The target was a CBS domain containing protein from Agarivorans.

Target sequence: MNIKDIMQTRVVTVGMDQRLFDIKDIFDNVSFHHLVVLDDEDAVVGVLTESDLLASLSPYLGKAAESQRDVHTLTQRVHHVMTRQPLCCDANTSISDAGRSLVDKGISCLPVIDEHNKLLGLVTWRDVLACLLVNNDN

Starting minibinder sequence: MSRRERRARELAEALGSEDIEIDRGFLTARGKNITIYLFDTADGSYKAVVFRRYRDEDGEEVSETEELKLSDPEDVAKVKEALEEVRRQQ

The predicted pose of the binder on its target:
């Protein structure tokens, strides 16, 4: 069983030049916590997590002390806050190797790409764990 | 126009709704208490999120979120119903 058998293919993607306004709207209204960033040629150029977003925004957004300077943190572009050159894997990577990469690198997800750096899917530590729990059904 | 914007326009046309706005590559439709987001996904399908907010009889704000797959005809029908709801609120 390989990554292609467990990867999520309905991975939401965003562009490099989108502003954090848009990203906050996404994360406020959905159940997923990772975005893959593509360039205009659909190549993978980054990943952005909800945690990365929150770290980049003012903590005063939506609070009584909010100022226009705080709101301006939402004008940052995706490529300024994303993780660049993310560690990726191919679809034939074993579950064990992918899990090892997540643990050893301290990262939460791996984009799955083809030989042309085009996105095929995304695997998270939850996907790996879910797979191990199903196969270890005792 | 970027690939993302081209795909967004194609989807808006396929859904047959004038209420879908394209804002920097996002597809949205916004009514008074309903918002619909349409997201591009890696597998070439779209995900839709229908977000509703209203107040109950005690004045408490209630929100509901529904995530829908545009590869599923039943979910497409739900998205079209939500778009009609947006239109009625215009």
């Amino acid at each position: 069983m390989n990554i292609k058998d467990i990867m999520q293919t309905r991975v939401v993607t965003v562009g490099m030049d989108q502003r954090l306004f848009d990203i906050k709207d996404i994360f406020d209204n959905v159940s997923f916590h990772h975005l893959v960033v593509l360039d205009d040629e659909d190549a993978v150029v980054g990943v952005l997590t909800e945690s990365d977003l929150l770290a980049s925004l003012s903590p005063y957004l939506g609070k009584a002390a909010e100022s226009q300077r705080d709101v301006h943190t939402l004008t940052q572009r995706v490529h300024h806050v994303m993780t660049r050159q993310p560690l990726c894997c191919d679809a034939n990577t074993s579950i064990s190797d992918a899990g090892r990469s997540l643990v050893d690198k301290g990262i939460s997800c791996l984009p799955v790409i083809d030989e042309h750096n085009k996105l095929l899917g995304l695997v998270t530590w939850r996907d790996v764990l879910a797979c191990l729990l199903v196969n270890n059904d005792n | 126009m970027s690939r993302r914007e081209r795909r967004a326009r194609e989807l808006a046309e396929a859904l047959g709704s004038e209420d879908i706005e394209i804002d920097r590559g996002f597809l949205t439709a916004r009514g008074k208490n309903i918002t619909i987001y349409l997201f591009d996904t890696a597998d070439g399908s779209y995900k839709a999120v229908v977000f509703r907010r209203y107040r109950d009889e005690d004045g408490e704000e209630v929100s509901e979120t529904e995530e829908l797959k545009l590869s599923d005809p039943e979910d497409v029908a739900k998205v079209k119903e939500a778009l009609e709801e947006v239109r009625r609120q215009q």

All structures and binding effects described here were computed, and none was measured.

## Step 1

Scoring R to Y at position 3 together with T to M at position 41 suggested poorer predicted binding than for the template (the best design so far, here the starting sequence). In the template, binder R3 in helix 1 formed a salt bridge with target D42, and binder T41 in strand 3 lay against target R10, V11 and V12. The variant could not be placed reliably on the target, and the two effects were not separated.

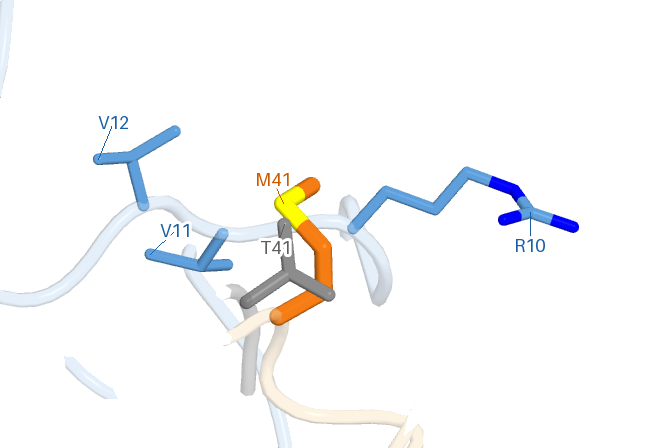
T to M at position 41 near target R10, V11 and V12, with the old side chain gray, the new one orange and target residues blue. Here and below, any dashes link polar atoms that lie close in one sampled model; the text goes by what most predictions agree on, which may be fewer bonds.

## Step 2

According to the structural model, F to S at position 26 with T to Y at position 65 decreased predicted binding. Binder F26 in strand 2 had covered target Q18, D22 and I26, while binder T65 in strand 5 had touched target N29. Serine offers little packing surface and tyrosine needs more room than threonine, but the variant's uncertain placement left both explanations open.

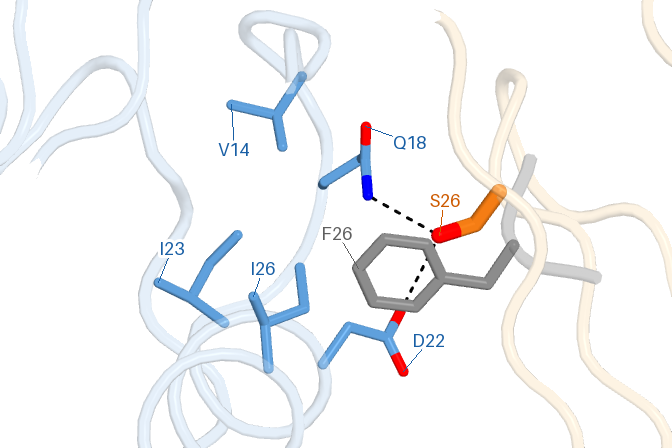
F to S at position 26 near target Q18, D22 and I26.

## Step 3

For the binder carrying F to Y at position 39, predicted association was disfavored relative to the template. Binder F39 in strand 3 had rested on target V12 and I26. No dependable complex emerged, although an added hydroxyl would plausibly be hard to accommodate against these nonpolar side chains.

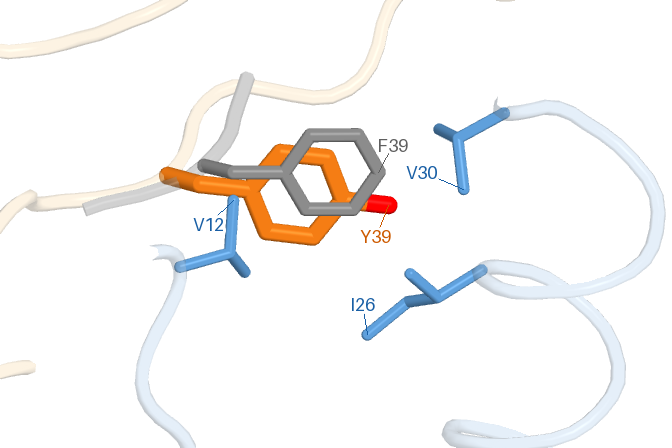
F to Y at position 39 beside target V12, I26 and V30.

## Step 4

F to Q at position 26 and D to Q at position 43 rendered the binder less potent in the prediction. The first removed the ring facing target Q18, D22 and I26. The second altered a loop residue that contacted target T9 and R10 and shared a backbone hydrogen bond with T9. Neither glutamine could be located with confidence, and their separate costs remained unknown.

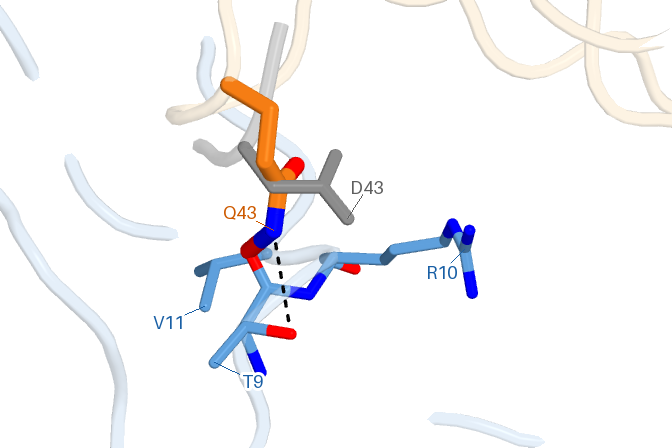
D to Q at position 43 beside target T9, R10 and V11.

## Step 5

Computed affinity following F to Y at position 26 and T to I at position 41 turned out lower. These mutations added a hydroxyl to the ring near target I26 and removed one beside target R10, V11 and V12. Despite the broadly similar side-chain shapes, the bound arrangement was uncertain, and contacts offered no explanation.

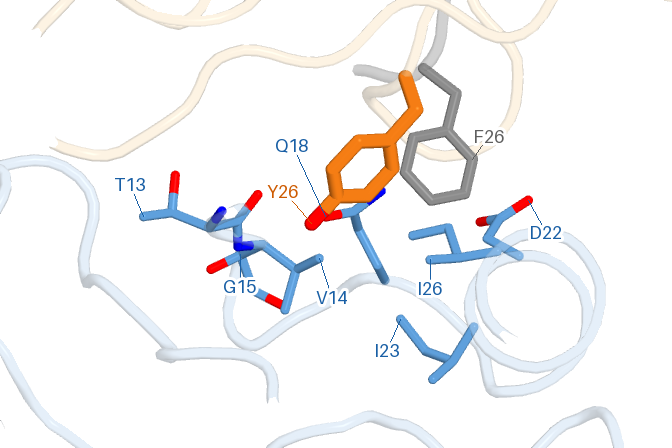
F to Y at position 26, with the variant laid onto the template's pose, near target Q18, D22 and I26.

## Step 6

R to H at position 3 was predicted to make the binder engage the target less well. Histidine is shorter than arginine and mostly neutral, so it would be unlikely to preserve the salt bridge to target D42. Without a reliable complex, however, the decline could not be traced to that bridge.

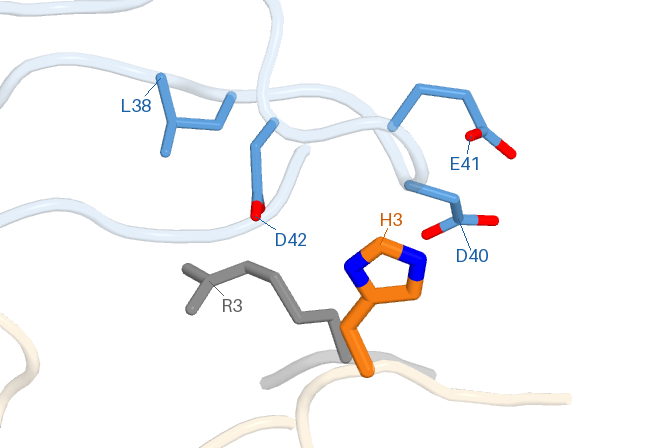
R to H at position 3 near target D40, E41 and D42.

## Step 7

Evaluation of R to N at position 4 suggested poorer predicted binding. Binder R4 in helix 1 had hydrogen-bonded to target T13 and leaned on target V14. Asparagine may have lacked the reach or charge useful here, although the variant's position on the target was unresolved.

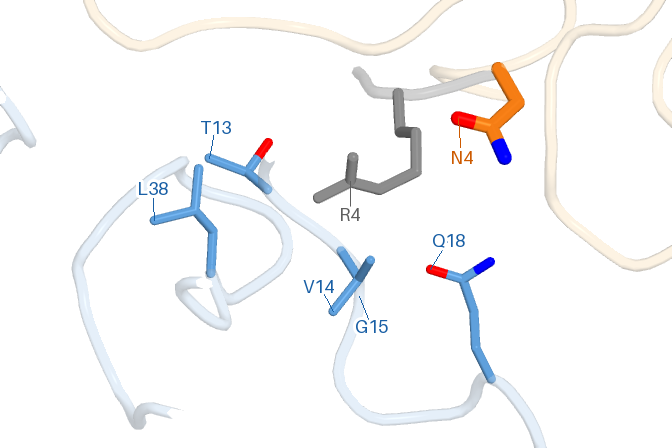
R to N at position 4 near target T13, V14 and L38.

## Step 8

In the structural model, F to R at position 26 decreased predicted binding. No trustworthy placement was obtained, but this mutation tested the position alone. A flat, nonpolar ring probably suited the surface formed by target Q18, D22 and I26 better than a flexible cation, even with an acidic residue nearby.

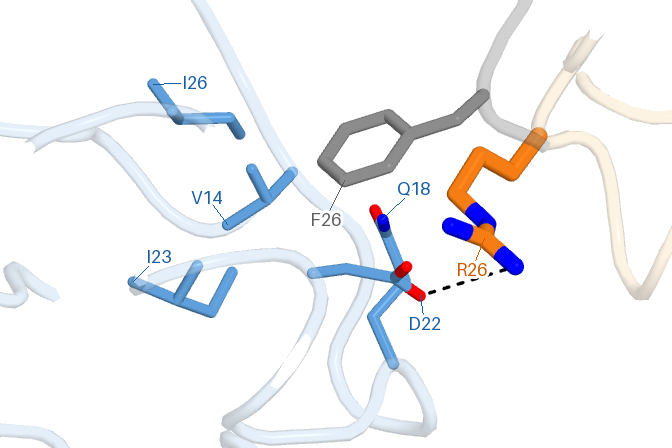
F to R at position 26 beside target Q18, D22 and I26.

## Step 9

With R to E at position 3 and F to N at position 26, modelled association was disfavored, and the starting sequence remained the template. Glutamate reversed the charge facing target D42, and asparagine removed the ring over target Q18, D22 and I26. Repulsion or lost packing could have contributed, but the complex was too uncertain to tell.

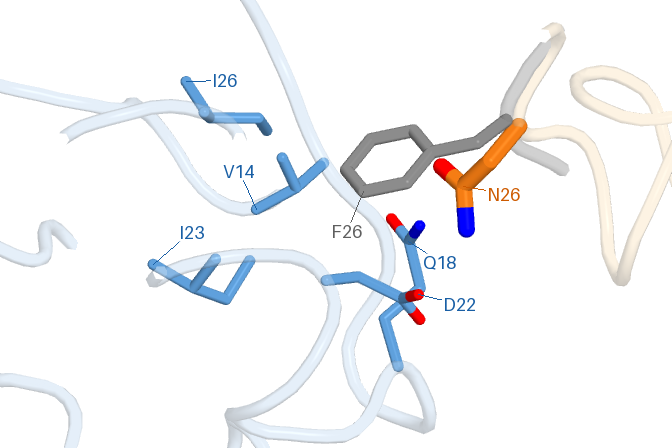
F to N at position 26, with the variant superimposed on the template's pose, near target Q18, D22 and I26.

## Step 10

R to P at position 3 and F to I at position 51 rendered the binder far more potent in the prediction, and both entered the template. Binder P3 gave up the salt bridge and only grazed target D40, E41 and D42. Binder I51 in strand 4 touched target N29, as phenylalanine had, and binder D40 came close to the like-charged target D42. These contacts did not explain the gain. Proline can suit the first turn of a helix and isoleucine favors strands, so either may have supported the binder's fold.

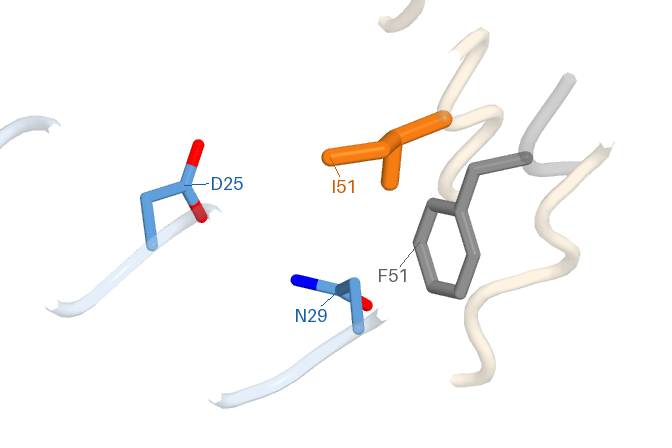
F to I at position 51 beside target D25 and N29.

## Step 11

Predicted affinity following F to N at position 26 and Y to L at position 37 turned out far lower than that of the new template. Binder N26 hydrogen-bonded to target Q18 but no longer reached D22 or I26. Binder Y37 in strand 3 had spanned target D22, D25 and I26 and hydrogen-bonded to D25, whereas leucine merely touched D25. The salt bridge from binder R30 to target D22 and the contact of binder V49 with target V30 also disappeared. Reduced coverage of the target helix probably outweighed the contacts that binder R4 gained with target T13 and V14.

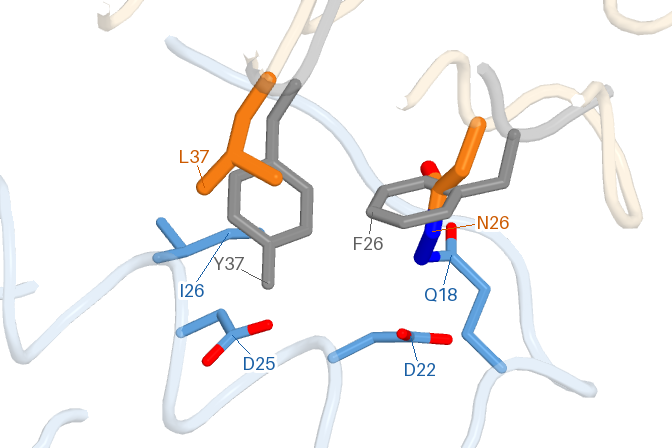
F to N at position 26 and Y to L at position 37 near target Q18, D22, D25 and I26.

## Step 12

Y to F at position 37 with A to N at position 42 was predicted to make binding much worse. Lacking the hydroxyl, binder F37 retained only packing against target D25. In the binder loop, N42 kept alanine's backbone bond to target V11 and added hydrogen bonds to the backbones of target T9, V11 and L119. However, the bridge between binder R30 and target D22 was lost, as was a bond from the backbone of binder D40 to target T13. Either mutation may have disturbed the fit enough to cancel the new bonds.

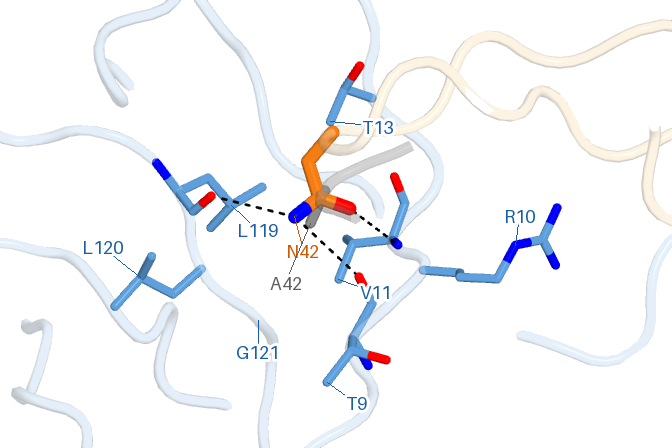
A to N at position 42 among target T9, V11 and L119.

## Step 13

Scoring D to G at position 23 with E to G at position 67 pointed to poorer predicted binding. Binder D23 in strand 1 had only brushed target Q18, whereas binder E67 in strand 5 had lain against target V30 and hydrogen-bonded to the side chain and backbone of S31. Neither glycine maintained a target contact. The missing S31 bonds were one plausible cause, and greater flexibility in the two strands was another.

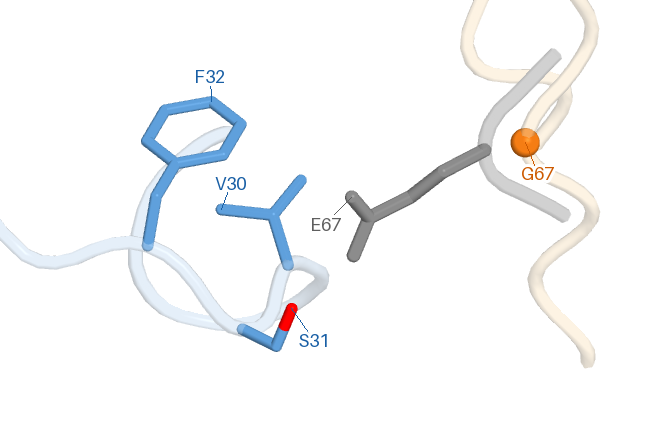
E to G at position 67 near target V30, S31 and F32.

## Step 14

According to the model, P to K at position 3 with R to D at position 30 decreased predicted binding. Binder K3 made a backbone hydrogen bond with target D40 and touched D42, but approached the positively charged target K118. In strand 2, binder D30 made no lasting contact where arginine had paired with target D22. Either electrostatic change could have been unfavorable.

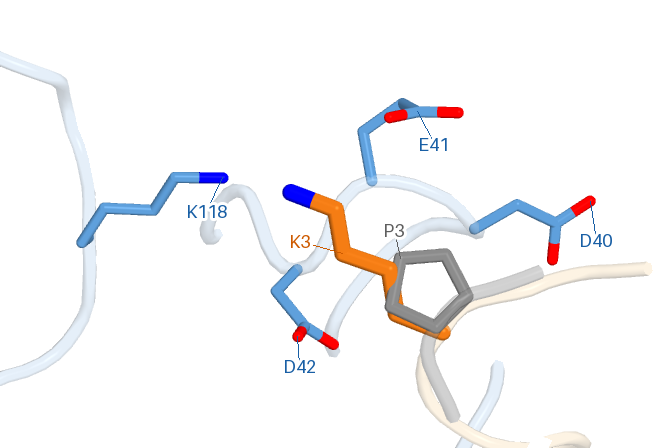
P to K at position 3 near target D40, D42 and K118.

## Step 15

For the binder carrying E to Y at position 67, computed association was strongly disfavored relative to the template. Tyrosine still contacted target V30 and bonded to the backbones of N29, V30 and S31, but lost the bond to the S31 side chain. Binder T65 exchanged its bond to the backbone of target N29 for one to the side chain, and binder D43 and K69 ceased packing against target R10 as binder K47 moved in. The bulky ring may have shifted the binder's sheet into a poorer fit.

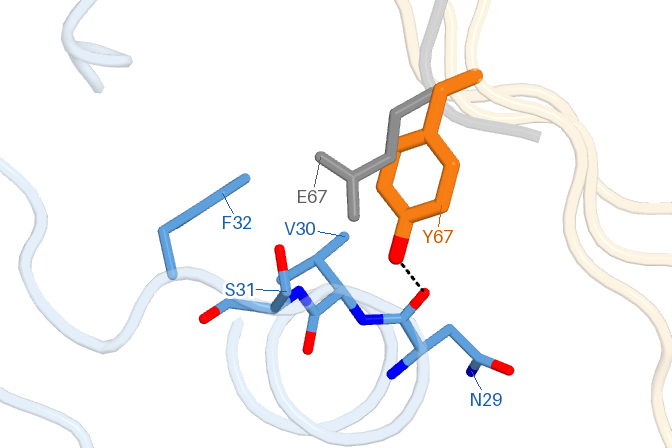
E to Y at position 67 beside target N29, V30 and S31.

## Step 16

D to W at position 40 and T to S at position 65 rendered the binder far more potent by prediction, and both were carried forward. Binder W40 in strand 3 preserved the hydrogen bonds from its backbone to target T13 while removing a negative charge near target D42. Binder S65 kept threonine's contacts with target N29. Elsewhere, binder Y37 gained a hydrogen bond to target D22, binder A42 a backbone bond to target T9, and binder F39 a contact with target V14, while binder F26 drew away from target I26. Relief of repulsion was a plausible contributor, but neither mutation was tested alone.

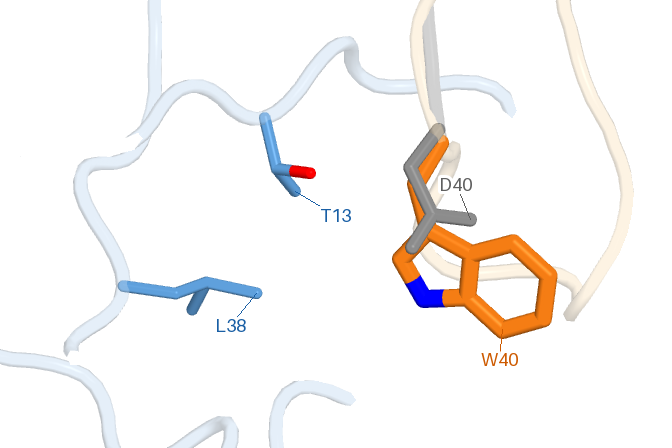
D to W at position 40 near target T13 and L38.

## Step 17

Predicted affinity following F to L at position 39 turned out higher, and the mutation was retained. Leucine still rested on target V12 and I26 but no longer reached V14. Binder A42 lost its packing against target T9, and binder R24 approached the like-charged target R77, so the contacts gave no clear reason for the gain. Together with the earlier tyrosine variant, the result suggested that this site preferred a compact, nonpolar side chain.

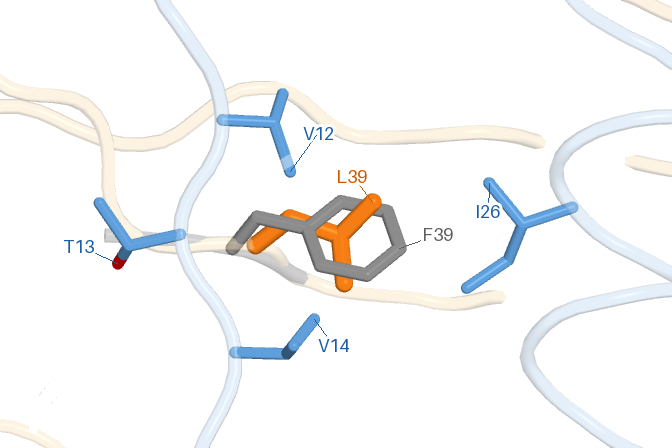
F to L at position 39 beside target V12, V14 and I26.

## Final design and target preferences

The variant from step 17 ranked highest, with far better predicted binding than the start and a confidently modelled interface. It carried R to P at position 3, F to L at position 39, D to W at position 40, F to I at position 51 and T to S at position 65.

Final sequence: MSPRERRARELAEALGSEDIEIDRGFLTARGKNITIYLLWTADGSYKAVVIRRYRDEDGEEVSESEELKLSDPEDVAKVKEALEEVRRQQ

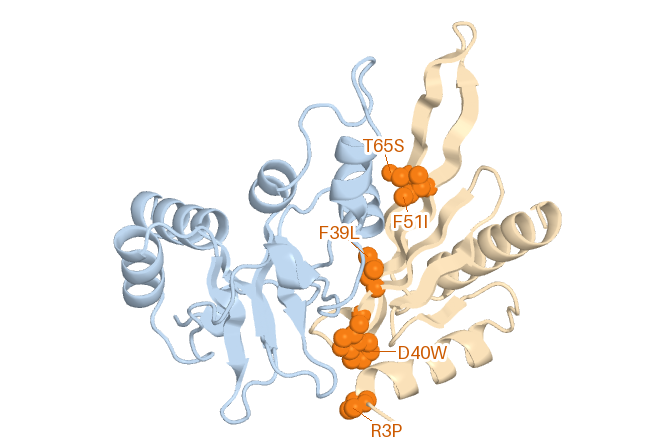
The final complex, with the target pale blue, the binder pale orange and side chains that differ from the start as orange spheres.

The predictions favored a binder whose backbone at W40, A42 and D43 bonded to the target loop from T9 to T13, with a compact hydrophobic residue at binder position 39 against target V12 and I26. Binder F26 and Y37 covered the surface around target D22, supported by salt bridges from binder R24, R30 and R53 to target D17, D22 and D25, respectively. Binder I51 and S65 met target N29, and binder E67 supplied hydrogen-bond acceptors for target S31. At the acidic target loop from D40 to D42, binder R4 and R7 provided positive charge, alongside uncharged residues at binder positions 3 and 40, each favored only within a pair of mutations.

In single mutations, the predictions disfavored histidine at binder position 3, asparagine at 4, arginine at 26, and tyrosine at 39 or 67. Paired mutations argued less directly against replacing binder Y37, enlarging positions 41 to 43, reversing the charge at 30, or placing glycine in the strands.